Side-chain swaps in an antibody Fv against a BON domain-containing protein

The starting design was an antibody Fv modelled against a BON domain-containing protein from Thermomonosporaceae, where it sat across the target's strands and an adjoining loop.

Target: MTDVPGYLAAHIQERLAAVAHELGIRVDVHGDVVYLRGEVVTEERRRAVEDAARGAAEGHRIRNEVSVVSAREPEGEETLS

Starting design: VH: QVQLQQSGAELVRPGTSVKISCKASGYDFADYLMGWVKQRPGHGLEWIGDILPVKGITNYNEKFKGKATLTADTSSSTAYMQLSSLTSEDSAVYFCATEKKRKLYWGQGTTLTVSS VL: DIQMTQSSSSFSVSLGDRTTITCKASEDVKKDLAWFQQKPGNAPRLLISGASTLQTGVPSRFSGSGSGKDYTLSITSLQTEDVATYYCQQLKSNIFTFGGGTKLEIK

Backbone model:
């Protein structure tokens, strides 16, 4: 089994799904910081992910590395983040 | 005891680069963010950016992208900040800082003077 | 970036008096705000974390309050060793921005 703090990361993942309706956000915990990575389509959803994670972070600082990827752009290799 | 010991003062010419070090002890250096702060008279304190040493993940204040490059060596528990293309605007005191359990710990500061 | 504004760059205050230093954020920082004291030649010293939590070893004449965008550091019964520059810092966002600082001087 990896050395990831499984309870906190899994708990945050569940809250992201239930509250922010985001299933593709990766959660990693290092020291006192929770890292959120992935993509969403609007800044409002990016903030919702952060707020949902903060509600379950148990005193950890949130580092929101989720990218906003515009849904209006053509799909392809050139605008992925 | 968390302790951060920075490298000594630097006097350098414009257009060159400098690398400032911050050696950490008393905590798990690899797993905690190391931040960097610039202080110029009249400009207060500016957060430059930070690095997670174990992963090398960096986060930069947009103002300092292209100016500062943050690295870390987990085997020596030492963080580094390289400043490039130096100008007189880069003359400042630079601090490293880390946060553990919502308390900030600061290095002693490194004075950089860029002579014209 | 969240901008932090300390509206006064300096105050002149008499010994023993009470003073307050204010800090305004450009958006709600959810009380994730610290206050620092800095004297010339030294690194900043953490006084208050979480808007109102007094750090160990900091005299009880210091206190912090506020919520949302508006925060205050109070110093009662000002002492000579309190002459310094005071900074707020928000730690809610990924870039931990500082206020511009407020210098306390003795009248």
């Amino acid at each position: 089994m990896t050395d990831v703090p499984g309870y906190l990361a899994a708990h945050i993942q569940e809250r992201l799904a239930a509250v922010a309706h985001e299933l593709g956000i990766r959660v990693d915990v290092h020291g006192d910081v929770v890292y959120l990575r992935g993509e969403v389509v609007t800044e409002e959803r990016r903030r919702a992910v952060e707020d949902a994670a903060r509600g379950a972070a148990e005193g950890h600082r949130i580092r929101n590395e989720v990218s906003v990827v515009s849904a209006r752009e053509p799909e392809g290799e050139e605008t992925l983040s | 005891q968390v302790q951060l010991q920075q490298s000594g003062a630097e006097l350098v010419r414009p257009g060159t680069s400098v690398k400032i070090s911050c050696k950490a002890s008393g905590y798990d250096f690899a797993d905690y963010l190391m931040g960097w702060v610039k202080q110029r008279p009249g400009h207060g304190l500016e957060w430059i950016g930070d690095i997670l040493p174990v992963k090398g993940i960096t986060n930069y204040n947009e103002k300092f992208k292209g100016k500062a490059t943050l690295t870390a060596d987990t085997s020596s528990s030492t963080a580094y900040m390289q400043l490039s293309s130096l100008t007189s605007e880069d003359s400042a005191v630079y601090f490293c800082a880390t946060e553990k359990k919502r308390k900030l710990y600061w290095g002693q500061g490194t004075t950089l003077t860029v002579s014209s | 970036d969240i901008q932090m504004t300390q509206s006064s760059s300096s105050f002149s205050v008499s010994l023993g008096d009470r003073t307050t230093i204010t800090c305004k954020a450009s958006e709600d920082v959810k009380k994730d705000l610290a206050w620092f004291q800095q004297k010339p030649g030294n690194a900043p010293r953490l006084l208050i974390s979480g808007a109102s939590t007094l750090q160990t070893g900091v005299p009880s004449r210091f206190s912090g309050s506020g919520s949302g965008k508006d925060y205050t550091l109070s110093i009662t019964s000002l002492q000579t060793e309190d002459v310094a520059t005071y900074y707020c810092q928000q730690l809610k966002s990924n870039i931990f921005t500082f206020g511009g600082g407020t210098k306390l001087e003795i009248k």

Numbering is sequential along each chain; binder residues are marked VH or VL. VH lay over target H30 to Y35, and both chains met target R61 and R63. All structures and binding outcomes were computed, not measured. Each trial was made on, and compared with, the best design so far, called the baseline.

Trial 1. As a result of VH D50N, much predicted affinity was lost. The CDR-H2 aspartate had formed a salt bridge with target R63, and the variant could not be placed reliably. Asparagine is similar in size but neutral, suggesting that the charge mattered.

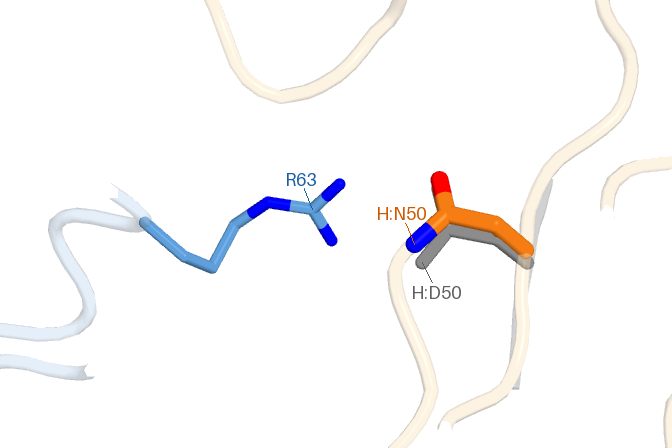
VH D50N near target R63, overlaid on the earlier pose, with the old side chain gray, the new one orange and target residues blue. Dashes in these pictures mark polar contacts in a single prediction; the text follows the consensus of the predictions, so the two can differ.

Trial 2. Predicted binding, given VH Y32V and VH L52T, dropped sharply. The CDR-H1 tyrosine had rested on target G31 and D32, and the CDR-H2 leucine on target H30 and Y35. No dependable pose emerged. Smaller side chains may have covered these surfaces poorly, though neither swap was tested alone.

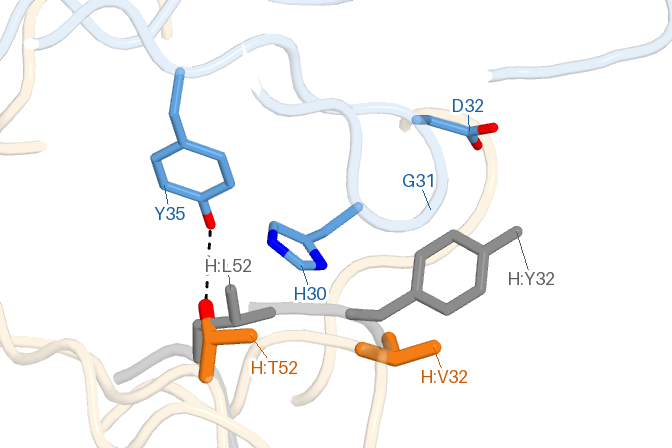
VH Y32V and L52T with target H30, G31, D32 and Y35.

Trial 3. Modelled binding after VH N59I was far worse than the baseline's. This CDR-H2 asparagine had only grazed target R63, and the variant's placement was uncertain. So slight a contact did not explain the loss.

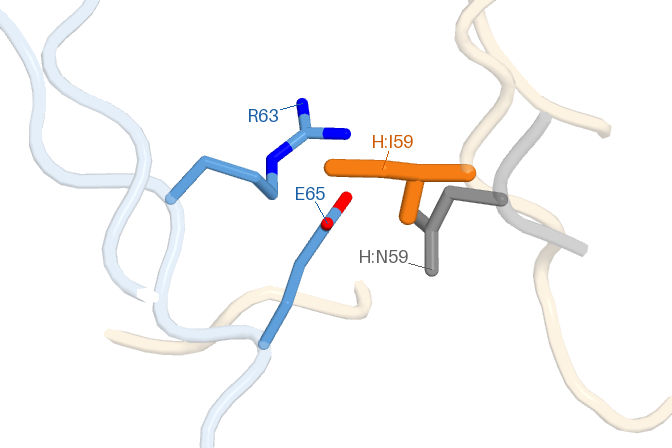
VH N59I on the earlier pose, with target R63 and E65.

Trial 4. VH D50G with VH L52I was predicted to be strongly affinity-reducing and gave no trustworthy pose. Glycine removed the charge facing target R63, while isoleucine altered the shape facing target H30 and Y35. The charge loss may have sufficed, as in trial 1.

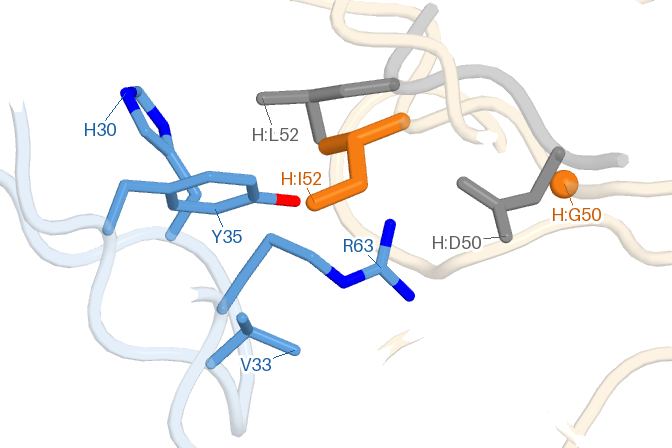
VH D50G and L52I on the earlier pose, with target H30, V33, Y35 and R63.

Trial 5. The computed interaction between the target and the VL L91G variant benefited. This CDR-L3 position kept its backbone hydrogen bond to target R61 but no longer packed against it, while VH E99 began to do so. Removing the leucine may have given the arginine room to settle. The swap entered the baseline.

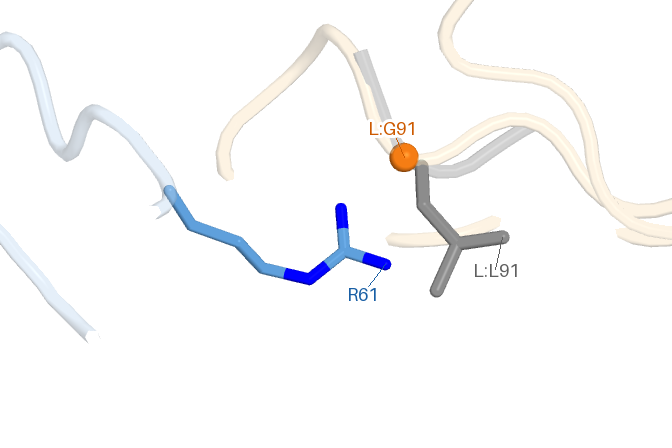
VL L91G with target R61.

Trial 6. As a result of VH D31R and VL D32K, predicted affinity fell steeply. VH D31 had hydrogen-bonded to target H30 and G31, and VL D32, in CDR-L1, had paired with target R61. The variant found no convincing pose. Repulsion between lysine and arginine was plausible, but the two charge reversals were not separated.

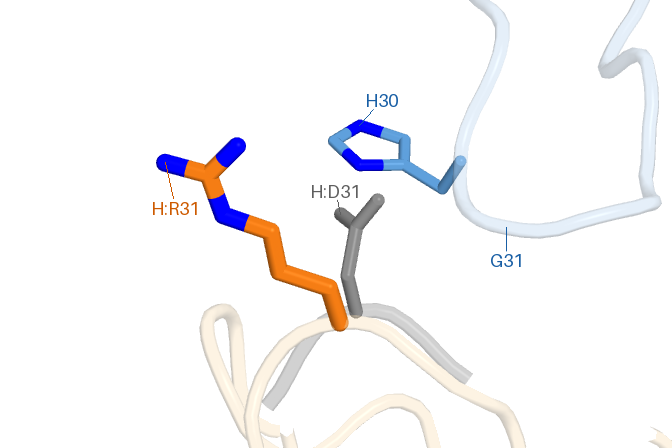
VH D31R on the earlier pose, with target H30 and G31.

Trial 7. Modelled binding, given VH L33D and VL F96I, dropped. In CDR-H1, aspartate traded packing on target V33 for a hydrogen bond to target Y35 and a salt bridge with target R63. In CDR-L3, isoleucine lost the phenylalanine's contact with target R61, and VH E99 also stopped packing there. The new polar bonds apparently did not repay the lost packing.

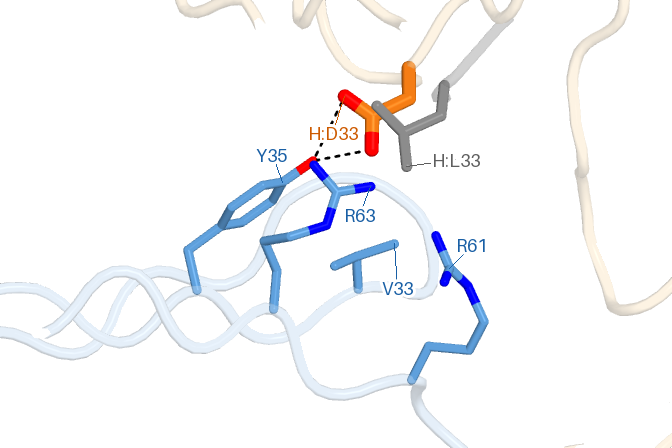
VH L33D with target V33, Y35, R61 and R63.

Trial 8. Predicted binding after VL G91P was much worse than the baseline's. Proline kept the backbone hydrogen bond to target R61 and added packing against it, but VL F96 lost contact with that arginine, and VL N94 with target R63. The rigid ring may have distorted CDR-L3.

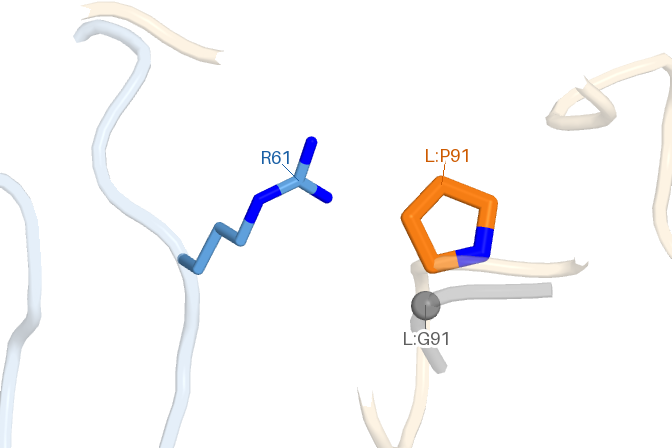
VL G91P with target R61.

Trial 9. VH K55D with VL K30S was computed to be affinity-enhancing. The CDR-H2 lysine had lain lightly against target H30, whereas aspartate formed a salt bridge with target R37. In CDR-L1, serine gave up a marginal contact with target D51. VH V54 gained packing on target H30, although VH L33 and R102 each lost a contact. A better charge match was a likely contributor, and both swaps were kept.

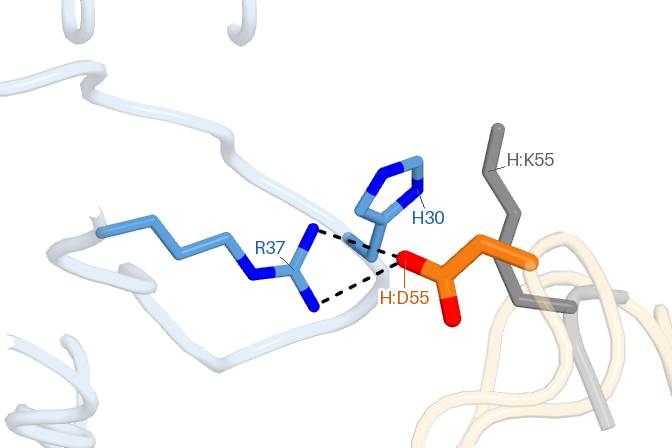
VH K55D with target H30 and R37.

Trial 10. The predicted interaction between the target and the variant carrying VH E99A and VL D32V suffered badly. Both acids, in CDR-H3 and CDR-L1, had formed salt bridges with target R61, and no reliable pose remained. Nonpolar replacements presumably left the arginine's charge uncompensated.

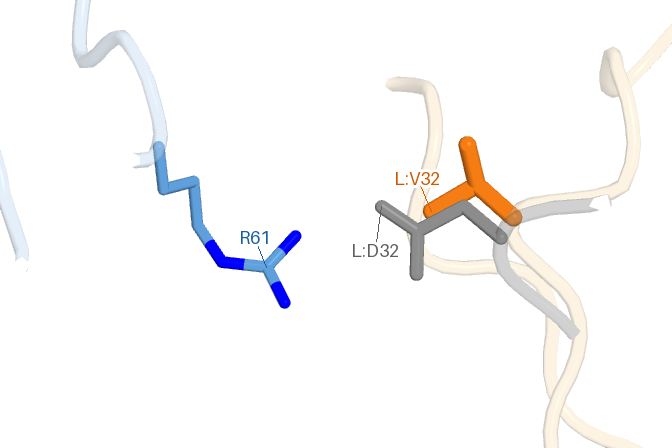
VL D32V on the earlier pose, with target R61.

Trial 11. As a result of VH D55K and VL G91L, predicted affinity was lost. Lysine exchanged the salt bridge with target R37 for packing on target H30, and leucine kept the backbone bond to target R61. Extra packing on target V33 and Y35 evidently did not compensate. These reversions agreed with trials 5 and 9 without isolating either position.

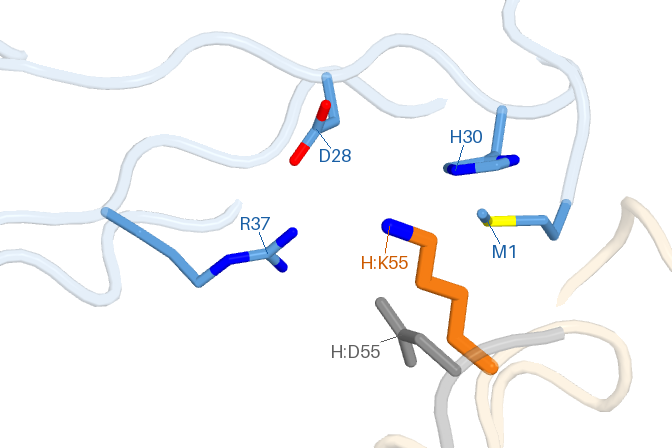
VH D55K with target M1, D28, H30 and R37.

Trial 12. Computed binding, given VH E99D and VL K92Y, rose. The shorter acid retained the salt bridge with target R61. The CDR-L3 lysine had scarcely reached that arginine, whereas tyrosine lay against R47, E50 and R54 on the target helix, hydrogen-bonding to D51 and, through its backbone, to R54. The pose shifted, and VH D31 left target H30 for a backbone bond with target D32. The helix contact probably helped, though the swaps came together; both joined the baseline.

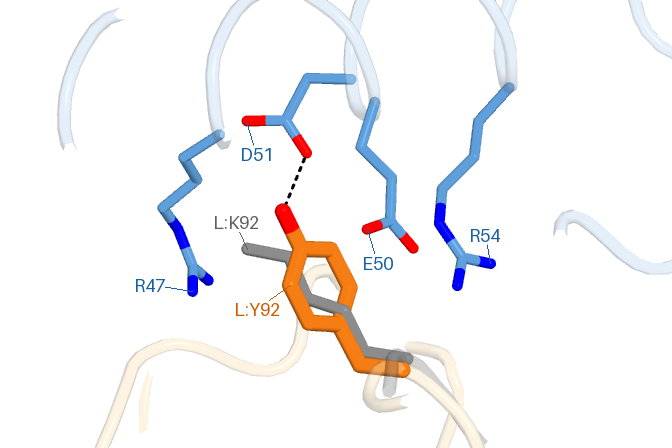
VL K92Y with target R47, E50, D51 and R54, the old binder laid onto the new pose.

Trial 13. Predicted binding after VH D28N was on par with the baseline's. Neither side chain at this CDR-H1 position made lasting contact with the target, so its charge seemed to matter little. The swap was not kept.

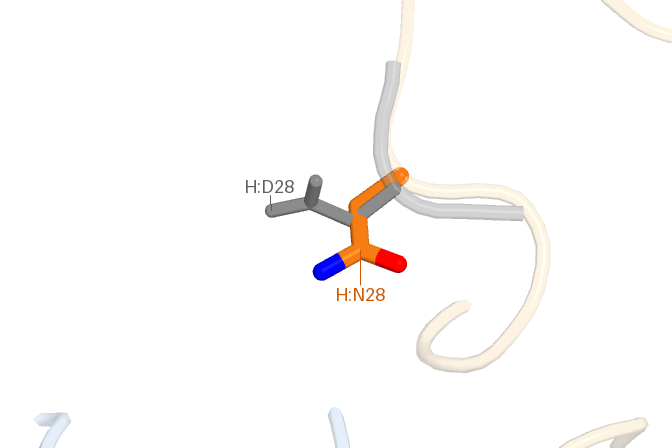
VH D28N, with no target residue near enough to draw.

Trial 14. VH K101R with VL Y92G was modelled as affinity-reducing. The CDR-H3 lysine had held target D32 through a salt bridge, packing and a backbone hydrogen bond; arginine only brushed it. Glycine left faint contacts with target E50 and R54, and neighbouring backbone bonds to the helix disappeared. Either loss could have been responsible.

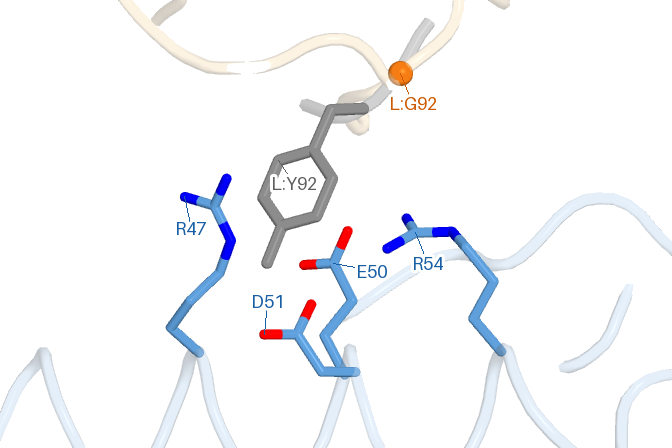
VL Y92G with target R47, E50, D51 and R54.

Trial 15. The predicted interaction between the target and the VL N94D variant was essentially unaffected. Aspartate gained a salt bridge with target R63 but lost the hydrogen bond to the backbone of target N64. Salt bridges from VH K101 to target D32 and VL E27 to target R47 also vanished, perhaps cancelling the gain. The baseline stood.

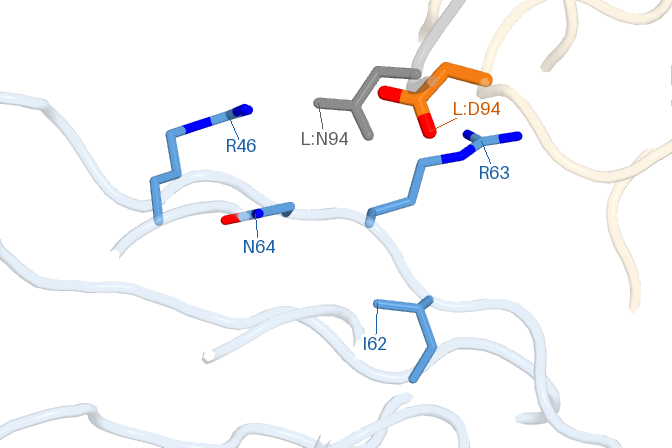
VL N94D with target R46, I62, R63 and N64.

The best design came from trial 12 and carried VH K55D and E99D with VL K30S, L91G and K92Y. It was predicted to bind far better than the start, with moderate confidence in its interface.

Final design: VH: QVQLQQSGAELVRPGTSVKISCKASGYDFADYLMGWVKQRPGHGLEWIGDILPVDGITNYNEKFKGKATLTADTSSSTAYMQLSSLTSEDSAVYFCATDKKRKLYWGQGTTLTVSS VL: DIQMTQSSSSFSVSLGDRTTITCKASEDVSKDLAWFQQKPGNAPRLLISGASTLQTGVPSRFSGSGSGKDYTLSITSLQTEDVATYYCQQGYSNIFTFGGGTKLEIK

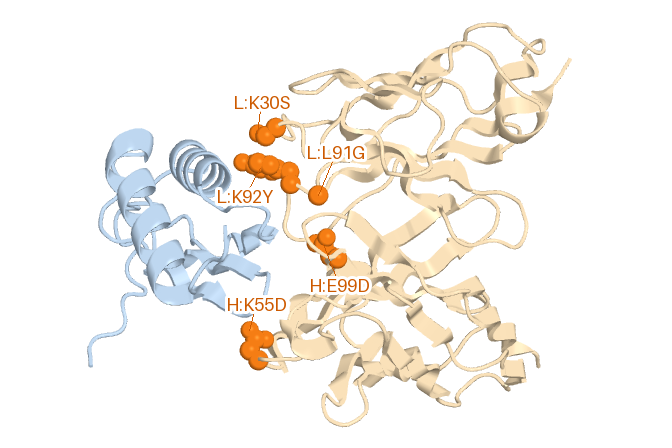
The final complex, with the target pale blue, the binder pale orange and side chains differing from the start as orange spheres.

Overall, the predictions favored acids facing the target's strand arginines: VH D50 for R63, and VH D99 and VL D32 for R61, with VL F96 packed alongside and glycine at VL 91. The favored design also set VL Y92 against the target helix, VH K101 and Y32 against target D32, and VH L33 and L52 over target V33. VH D55 finished hydrogen-bonded to target H30 and Y35 rather than paired with R37. Many of these preferences rested on paired swaps. The predictions argued against neutralizing or reversing the acids at R61 and R63, shrinking the packing side chains, and placing isoleucine at VH 59 or leucine or proline at VL 91. An added salt bridge brought no predicted benefit when established contacts were lost with it.